Designing a minibinder for very short patch repair endonuclease

The target is very short patch repair endonuclease, a bacterial enzyme that nicks DNA at T:G mismatches. The site comprises a helix, an exposed strand and their neighbouring loops.

Target sequence: MTDTVNQQTRSKIMSQVKNKNTNIEIIVRKALFAKGFRYKINDKKLPGSPDIVLPKYRAVIFVNGCFWHGHHCPKGKPPKSNIKYWKDKIIKNQQRDEININQLLNQGWKVAIVWECTLKGKSAFPMKKILLTLENWLKVGSGKIEISI

Starting binder, 86 residues: QLSESEAMYEFNRLARKLAETDDPKEDQRYIRQIRELAKSYPSMSTGFRMHEKDGFYNFTLTLTGKDGGKVTFHYTLPAPGSSSSQ

This is the structural model for those sequences.
């Protein structure tokens, strides 16, 4: 098994994961904007560069791809080829996620995590109800909320 | 009788009150109110876990759609007396 072939496969997987995360993020951002919310995106000055930052509510939202962040749903399963490499990478991502979320909470930010699986696929719950929950949580919620199937 | 939308608003309001209280007796009152609210709707169920993981309180609200699809809202909230800092 050549290292070049494995590197090309890993690069293709990373490109596909990146594209999915961008699309899901756009879906959430468009929905929030349509509801009248205003936000910053990818603020590099905050731990984890949250996808969506709403200073008015002291809130951040992460839109997580299930593969990249190792969600327990079926979409979080690593590829069978190079399984040790992918497991190690996903574990590092999960450890970094935990640190970033805790730092944000300690700085007085409330944190929402929206998993990809809630927004896409045949089993996706109606987006309207998910957005209503986010809206209410932004207005009167606190702490951390994690939304998944 | 609240609509499902009004119930979701009230659920989040009660969750905030649970996070803001410093009194364990008020904790149990708000938990009871959250449970009773969820029981009023067949589409809702709750799970509660009080763990002193870095001073956070964990619970879930699961919504079941008419087609059987589910979404879970997992809340991690400061436990009483855990949010104080200089």
């Amino acid at each position: 098994m050549t290292d070049t072939v494995n590197q090309q496969t890993r690069s293709k997987i990373m490109s596909q994961v990146k594209n999915k995360n961008t699309n899901i993020e756009i879906i959430v951002r468009k929905a929030l904007f349509a509801k009248g919310f205003r936000y910053k995106i990818n603020d590099k000055k905050l731990p984890g560069s949250p996808d969506i930052v709403l200073p008015k509510y002291r809130a951040v939202i992460f839109v997580n791809g299930c593969f990249w962040h190792g969600h327990h749903c079926p979409k979080g399963k690593p590829p069978k080829s190079n399984i040790k490499y992918w497991k190690d990478k996903i574990i590092k991502n999960q450890q970094r996620d935990e640190i970033n979320i805790n730092q944000l909470l300690n700085q007085g930010w409330k944190v929402a995590i929206v998993w990809e699986c809630t927004l896409k696929g045949k089993s996706a719950f109606p987006m309207k109800k998910i957005l209503l929950t986010l809206e209410n949580w932004l207005k009167v919620g606190s702490g951390k909320i994690e939304i998944s199937i | 009788q609240l609509s499902e939308s009004e119930a979701m608003y009230e659920f989040n309001r009660l969750a905030r009150k649970l996070a803001e209280t410093d009194d364990p007796k008020e904790d149990q009152r708000y938990i009871r109110q959250i449970r009773e609210l969820a029981k009023s709707y067949p589409s809702m169920s709750t799970g509660f876990r009080m763990h002193e993981k870095d001073g956070f309180y964990n619970f879930t609200l699961t919504l079941t759609g008419k087609d059987g699809g589910k979404v879970t809202f997992h809340y991690t909230l400061p436990a009483p007396g855990s949010s104080s800092s200089q």

The binder lays its first helix against target residues K129 to V140 and pairs its third strand with target K144 to S148, while its second strand reaches target F125. All structures and binding outcomes here are computed, not measured. Each round makes replacements in the parent sequence, the best binder so far.

Round 1. Relative to the parent sequence, is V71L a tighter or a looser binder? Result: Looser, by prediction. On the third strand, valine rests against target F125. Leucine reaches target T118, I130 and I147 instead, and binder L63 also leaves F125. The longer side chain may unsettle the local fit.

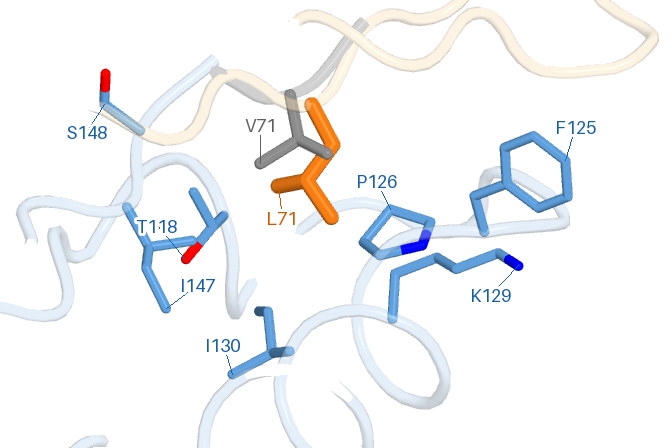
V71L near target T118, F125, I130 and I147, with the old side chain gray, the new one orange and target residues blue. The close-ups each come from a single predicted structure, whose polar contacts are dashed; the text counts only contacts that most of the models share.

Round 2. How would you characterise the effect of S5N/Y57W? Result: Favourable; predicted binding improves, and both replacements are kept. On the first helix, serine only grazes target L132 and N136, whereas asparagine's longer amide hydrogen-bonds to N136. Position 57, on the second strand, has no lasting target contact before or after. Binder R13 and L77 also gain contact with target V140 and S142, respectively. The new bond is a plausible cause, though neither replacement is tested alone.

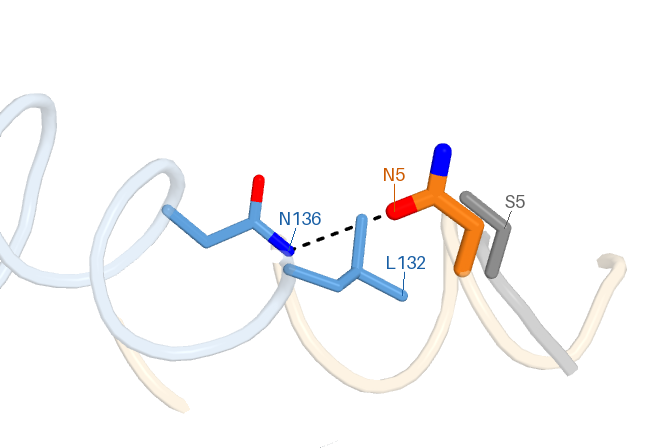
S5N beside target L132 and N136.

Round 3. Is F73W/T76S a good idea or a bad one? Result: Bad; predicted binding drops sharply. In the parent's third strand, F73 lies against target T133 and I147, and T76 pairs with the backbone of target K144. The variant cannot be placed reliably, so its contacts are unknown. Tryptophan may be too bulky, but serine could contribute.

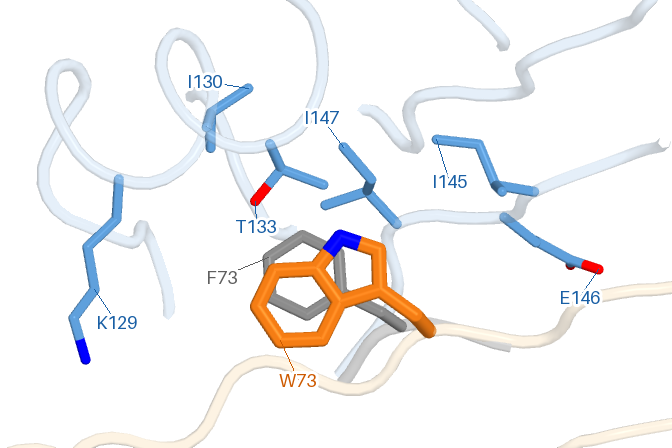
F73W with target T133, I145 and I147.

Round 4. Does Y9L/L77H leave binding better or worse? Result: Much worse, as modelled. Leucine retains tyrosine's contacts from the helix to target N136 and V140, and histidine on the third strand adds a hydrogen bond to target S142. Binder N12 loses target W137, but the contacts hardly explain so large a fall.

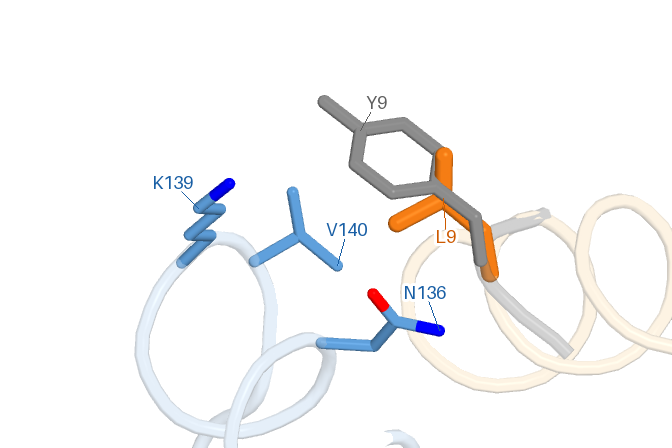
Y9L beside target N136, K139 and V140.

Round 5. Does T72V/H74R bind more tightly or more loosely than the parent sequence? Result: More tightly, by prediction, and both carry forward. These third-strand positions keep their backbone bonds to target S148 and E146, and arginine adds a hydrogen bond to S148. Valine suits a strand, and a positive charge may suit the acidic E146, so either could help.

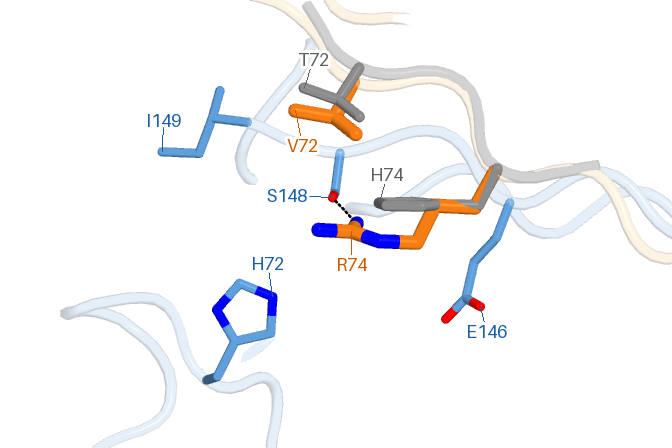
T72V/H74R with target E146, S148 and I149.

Round 6. What effect does L63I/F73M have? Result: Neutral; computed binding is about unchanged, and the parent sequence stays. Isoleucine on the second strand still meets target F125. Methionine keeps phenylalanine's contacts with target T133 and I147 but misses I145. A flexible nonpolar chain can apparently stand in for the ring.

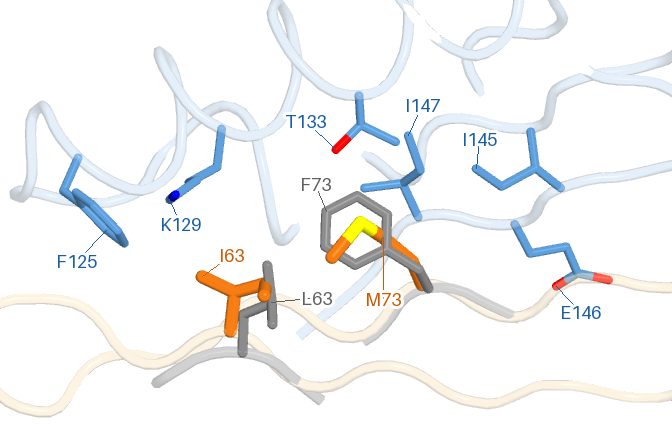
L63I/F73M with target F125, T133, I145 and I147.

Round 7. What about E4L/V72I, good idea or bad? Result: Bad; expected affinity falls steeply. Glutamate on the helix forms a salt bridge with target K129, while leucine finds no stable partner. Isoleucine keeps the backbone bond to target S148 and adds contact with I149, but binder R74 loses its bond to S148. Losing the charge pair is a likely, though unisolated, cause.

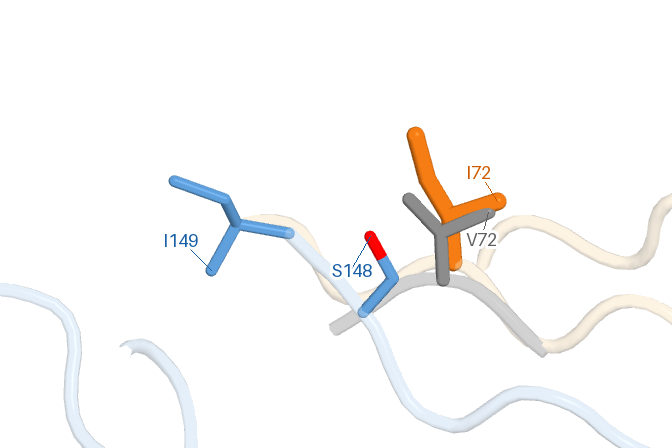
V72I beside target S148 and I149.

Round 8. Is binding better or worse with R16K/A19L? Result: Far worse, by prediction. Arginine on the helix spans target V140, G141 and S142, despite the like charge of target K110 nearby. Lysine retains only S142, which position 19 merely brushes as alanine or leucine. New contacts elsewhere, including binder Y75 with target W137, do not compensate, perhaps because arginine's broad tip fits this loop better.

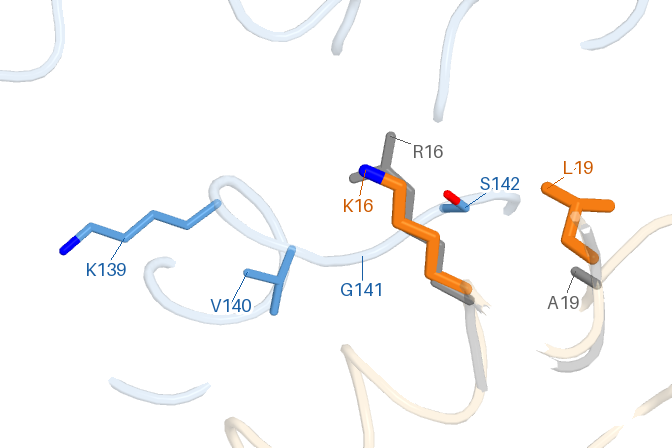
R16K/A19L with target V140, G141 and S142.

Round 9. Is G65D/A79T tighter or looser than the parent sequence? Result: Tighter, as computed, and both are retained. On the second strand, aspartate settles against target F125, which glycine scarcely reaches. Loop position 79 makes no persistent contact either way. Binder N5 gains a backbone hydrogen bond with target N136, while binder L63 and L77 lose target F125 and S142. This mixed exchange leaves the cause uncertain.

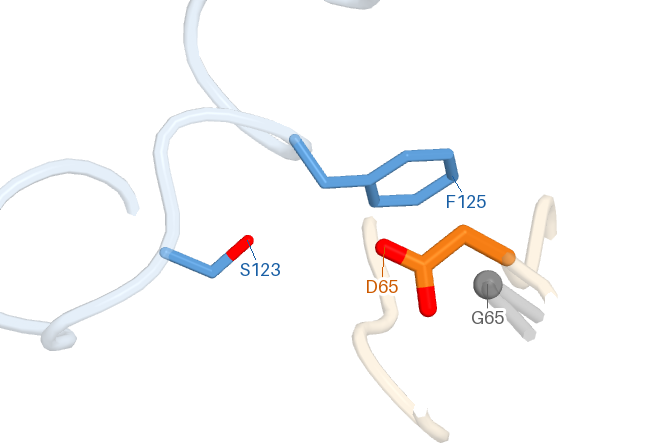
G65D near target S123 and F125.

Round 10. How does N12I affect binding? Result: Favourably; predicted binding improves, and it joins the parent sequence. Asparagine on the helix touches only target W137, whereas isoleucine covers N136, W137 and V140. This lone replacement suggests that the largely nonpolar patch prefers a hydrophobic partner. Among other adjustments, binder D65 gains a salt bridge with target K129, binder L63 regains target F125, and binder M8 leaves target T133.

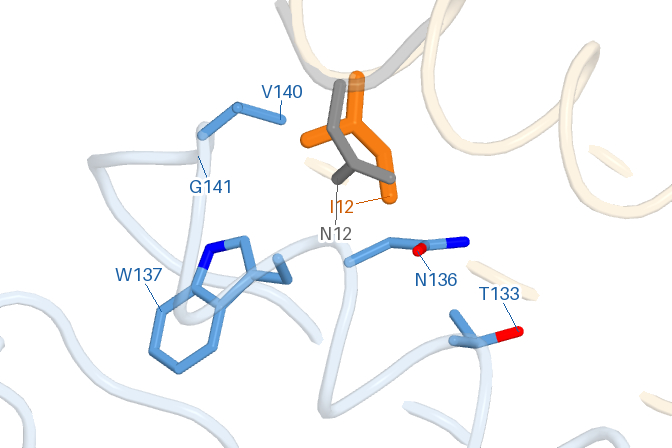
N12I with target N136, W137 and V140.

Round 11. Would R13M/V72S be a good idea or a bad one? Result: Bad; modelled binding drops. Methionine on the helix meets target V140 as arginine does, and serine keeps the backbone bond to target S148. However, binder D65 loses its salt bridge and binder R74 its bond to S148. Serine, a poorer strand former than valine, may loosen this region.

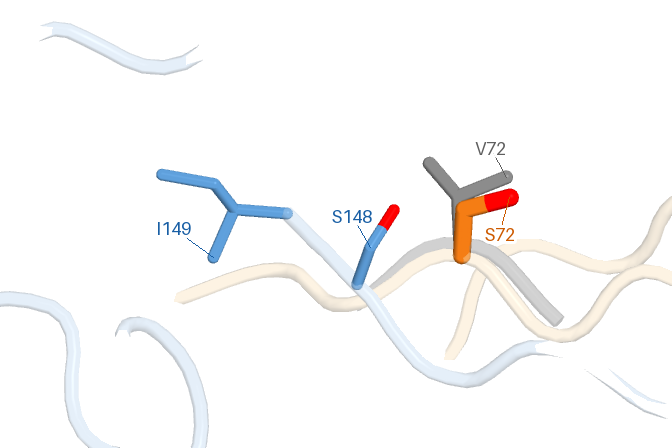
V72S beside target S148 and I149.

Round 12. With G69F, does the binder hold the target better or worse than the parent sequence does? Result: Much worse, by prediction. Glycine on the third strand just skims target F125; phenylalanine engages F125, K129, I130 and I147. The binder shifts, its K70 pairing with target S148 while its L63 and D65 lose F125. The ring seems to win its contacts by displacing a better arrangement.

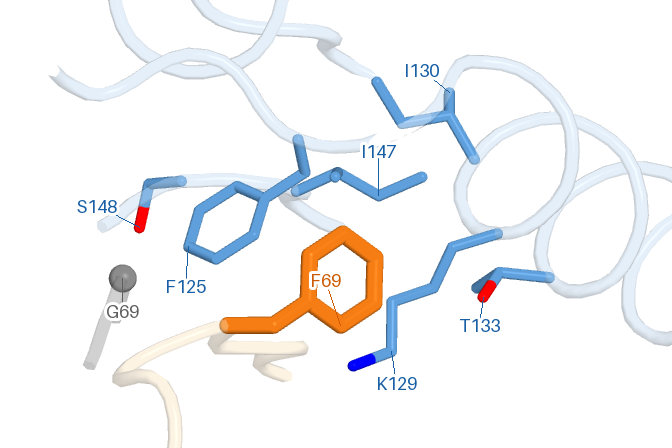
G69F with target F125, K129, I130 and I147, the old binder laid onto the new pose.

Round 13. Is Y9M/T76I a tighter or a looser binder? Result: Neither; predicted affinity roughly matches the parent sequence, which stays. Methionine preserves tyrosine's contacts with target N136 and V140. Isoleucine keeps the backbone bond to target K144 and also leans against that residue. Binder R74 loses its bond to target S148, suggesting that this bond is dispensable.

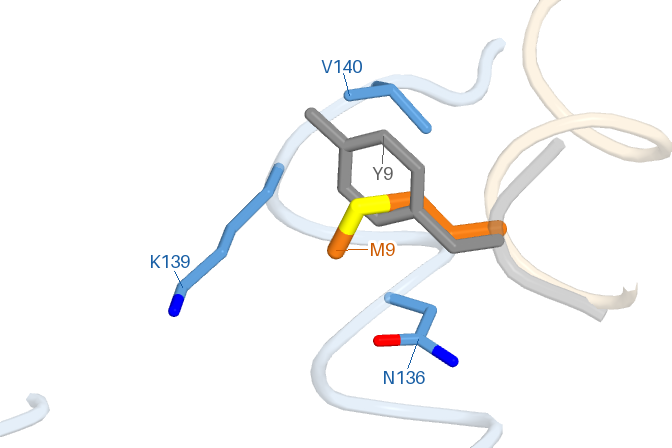
Y9M beside target N136, K139 and V140.

Round 14. How would you describe the effect of N5L/F73N? Result: Unfavourable; computed binding suffers greatly. No dependable structure of the complex emerges, so we can only reason from the parent. Leucine cannot make the side-chain hydrogen bond to target N136, and asparagine puts a polar group where phenylalanine meets target T133, I145 and I147. Either could be costly.

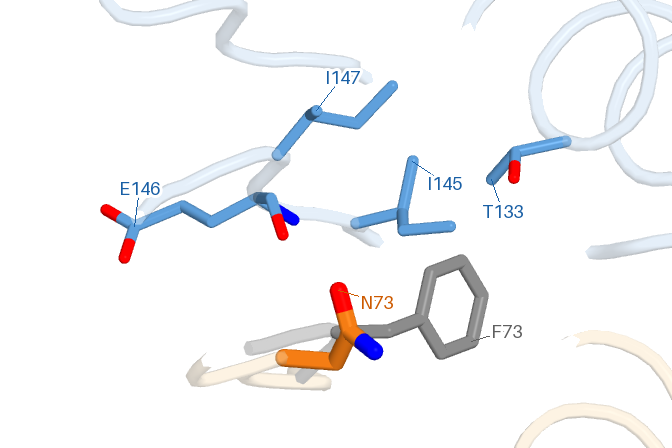
F73N with target T133, I145 and I147.

Round 15. And F73Y, good idea or bad? Result: Bad; predicted affinity falls a long way. The added hydroxyl hydrogen-bonds to target T133, and the ring keeps T133 and I147 but loses I145. Despite some gains elsewhere, binder R13 and R16 lose target V140 and G141, respectively, and the binder's D65 salt bridge breaks. Accommodating even one hydroxyl here appears to disturb the wider interface.

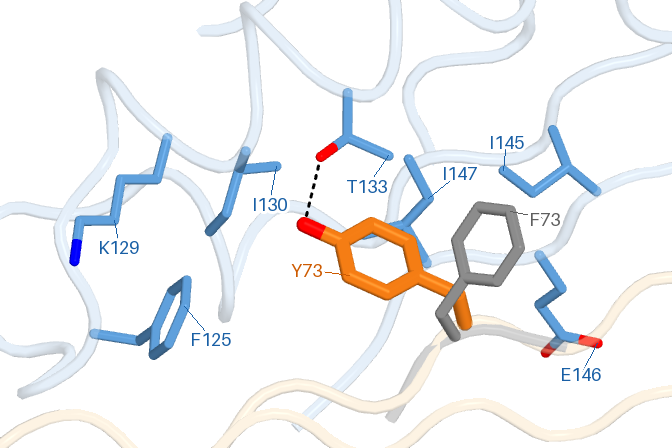
F73Y with target K129, T133, I145 and I147.

Round 16. Does R16H/T76V leave binding better or worse? Result: Far worse, as modelled. Arginine hydrogen-bonds to the backbone of target V140 and lies along G141 and S142; the shorter histidine bonds only to S142. Valine keeps the backbone pairing with target K144 and adds packing there, while binder D65 loses its salt bridge. Since the similar isoleucine is tolerated at 76 in round 13, suspicion falls mainly on R16H.

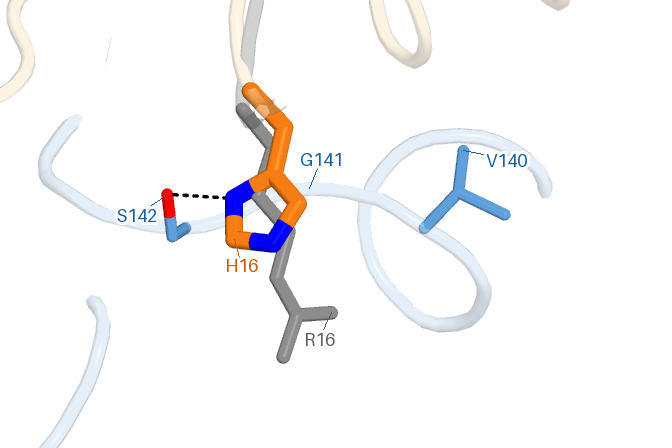
R16H beside target V140, G141 and S142.

The best design is the one from round 10. It carries S5N/N12I/Y57W/G65D/T72V/H74R/A79T and is predicted to bind far better than the start, with a confidently modelled interface.

Final sequence: QLSENEAMYEFIRLARKLAETDDPKEDQRYIRQIRELAKSYPSMSTGFRMHEKDGFWNFTLTLTDKDGGKVVFRYTLPTPGSSSSQ

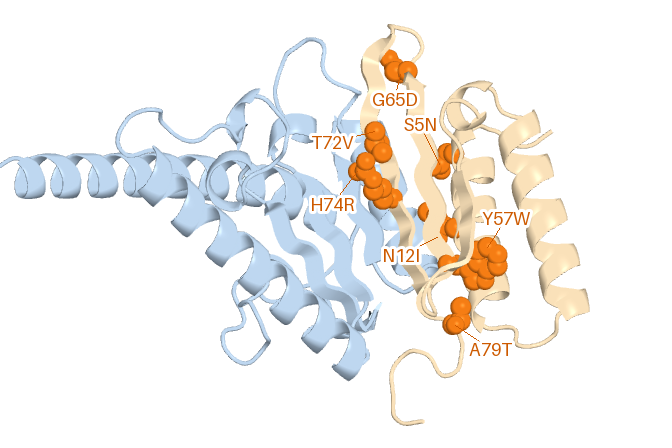
The final complex, with the target pale blue, the binder pale orange and side chains that differ from the start as orange spheres.

What, then, does this target want? The predictions favour a binder strand whose positions 72, 74 and 76 pair with target S148, E146 and K144, with valine at 72 and arginine at 74. Binder position 73 needs a nonpolar side chain of moderate size against target T133 and I147: phenylalanine, or possibly methionine.

On the binder's helix, they favour asparagine at 5 to hydrogen-bond with target N136, tyrosine or perhaps methionine at 9, hydrophobic isoleucine at 12 against target W137 and V140, and arginine at 16 along the target loop. Binder L63, D65 and V71 surround target F125, with D65 also pairing with target K129.

The predictions argue against extra bulk at binder positions 69 and 71 and a hydroxyl at 73. Less certainly, since the replacements come in pairs, they also disfavour tryptophan or asparagine at 73, serine at 72, and giving up E4 or R16.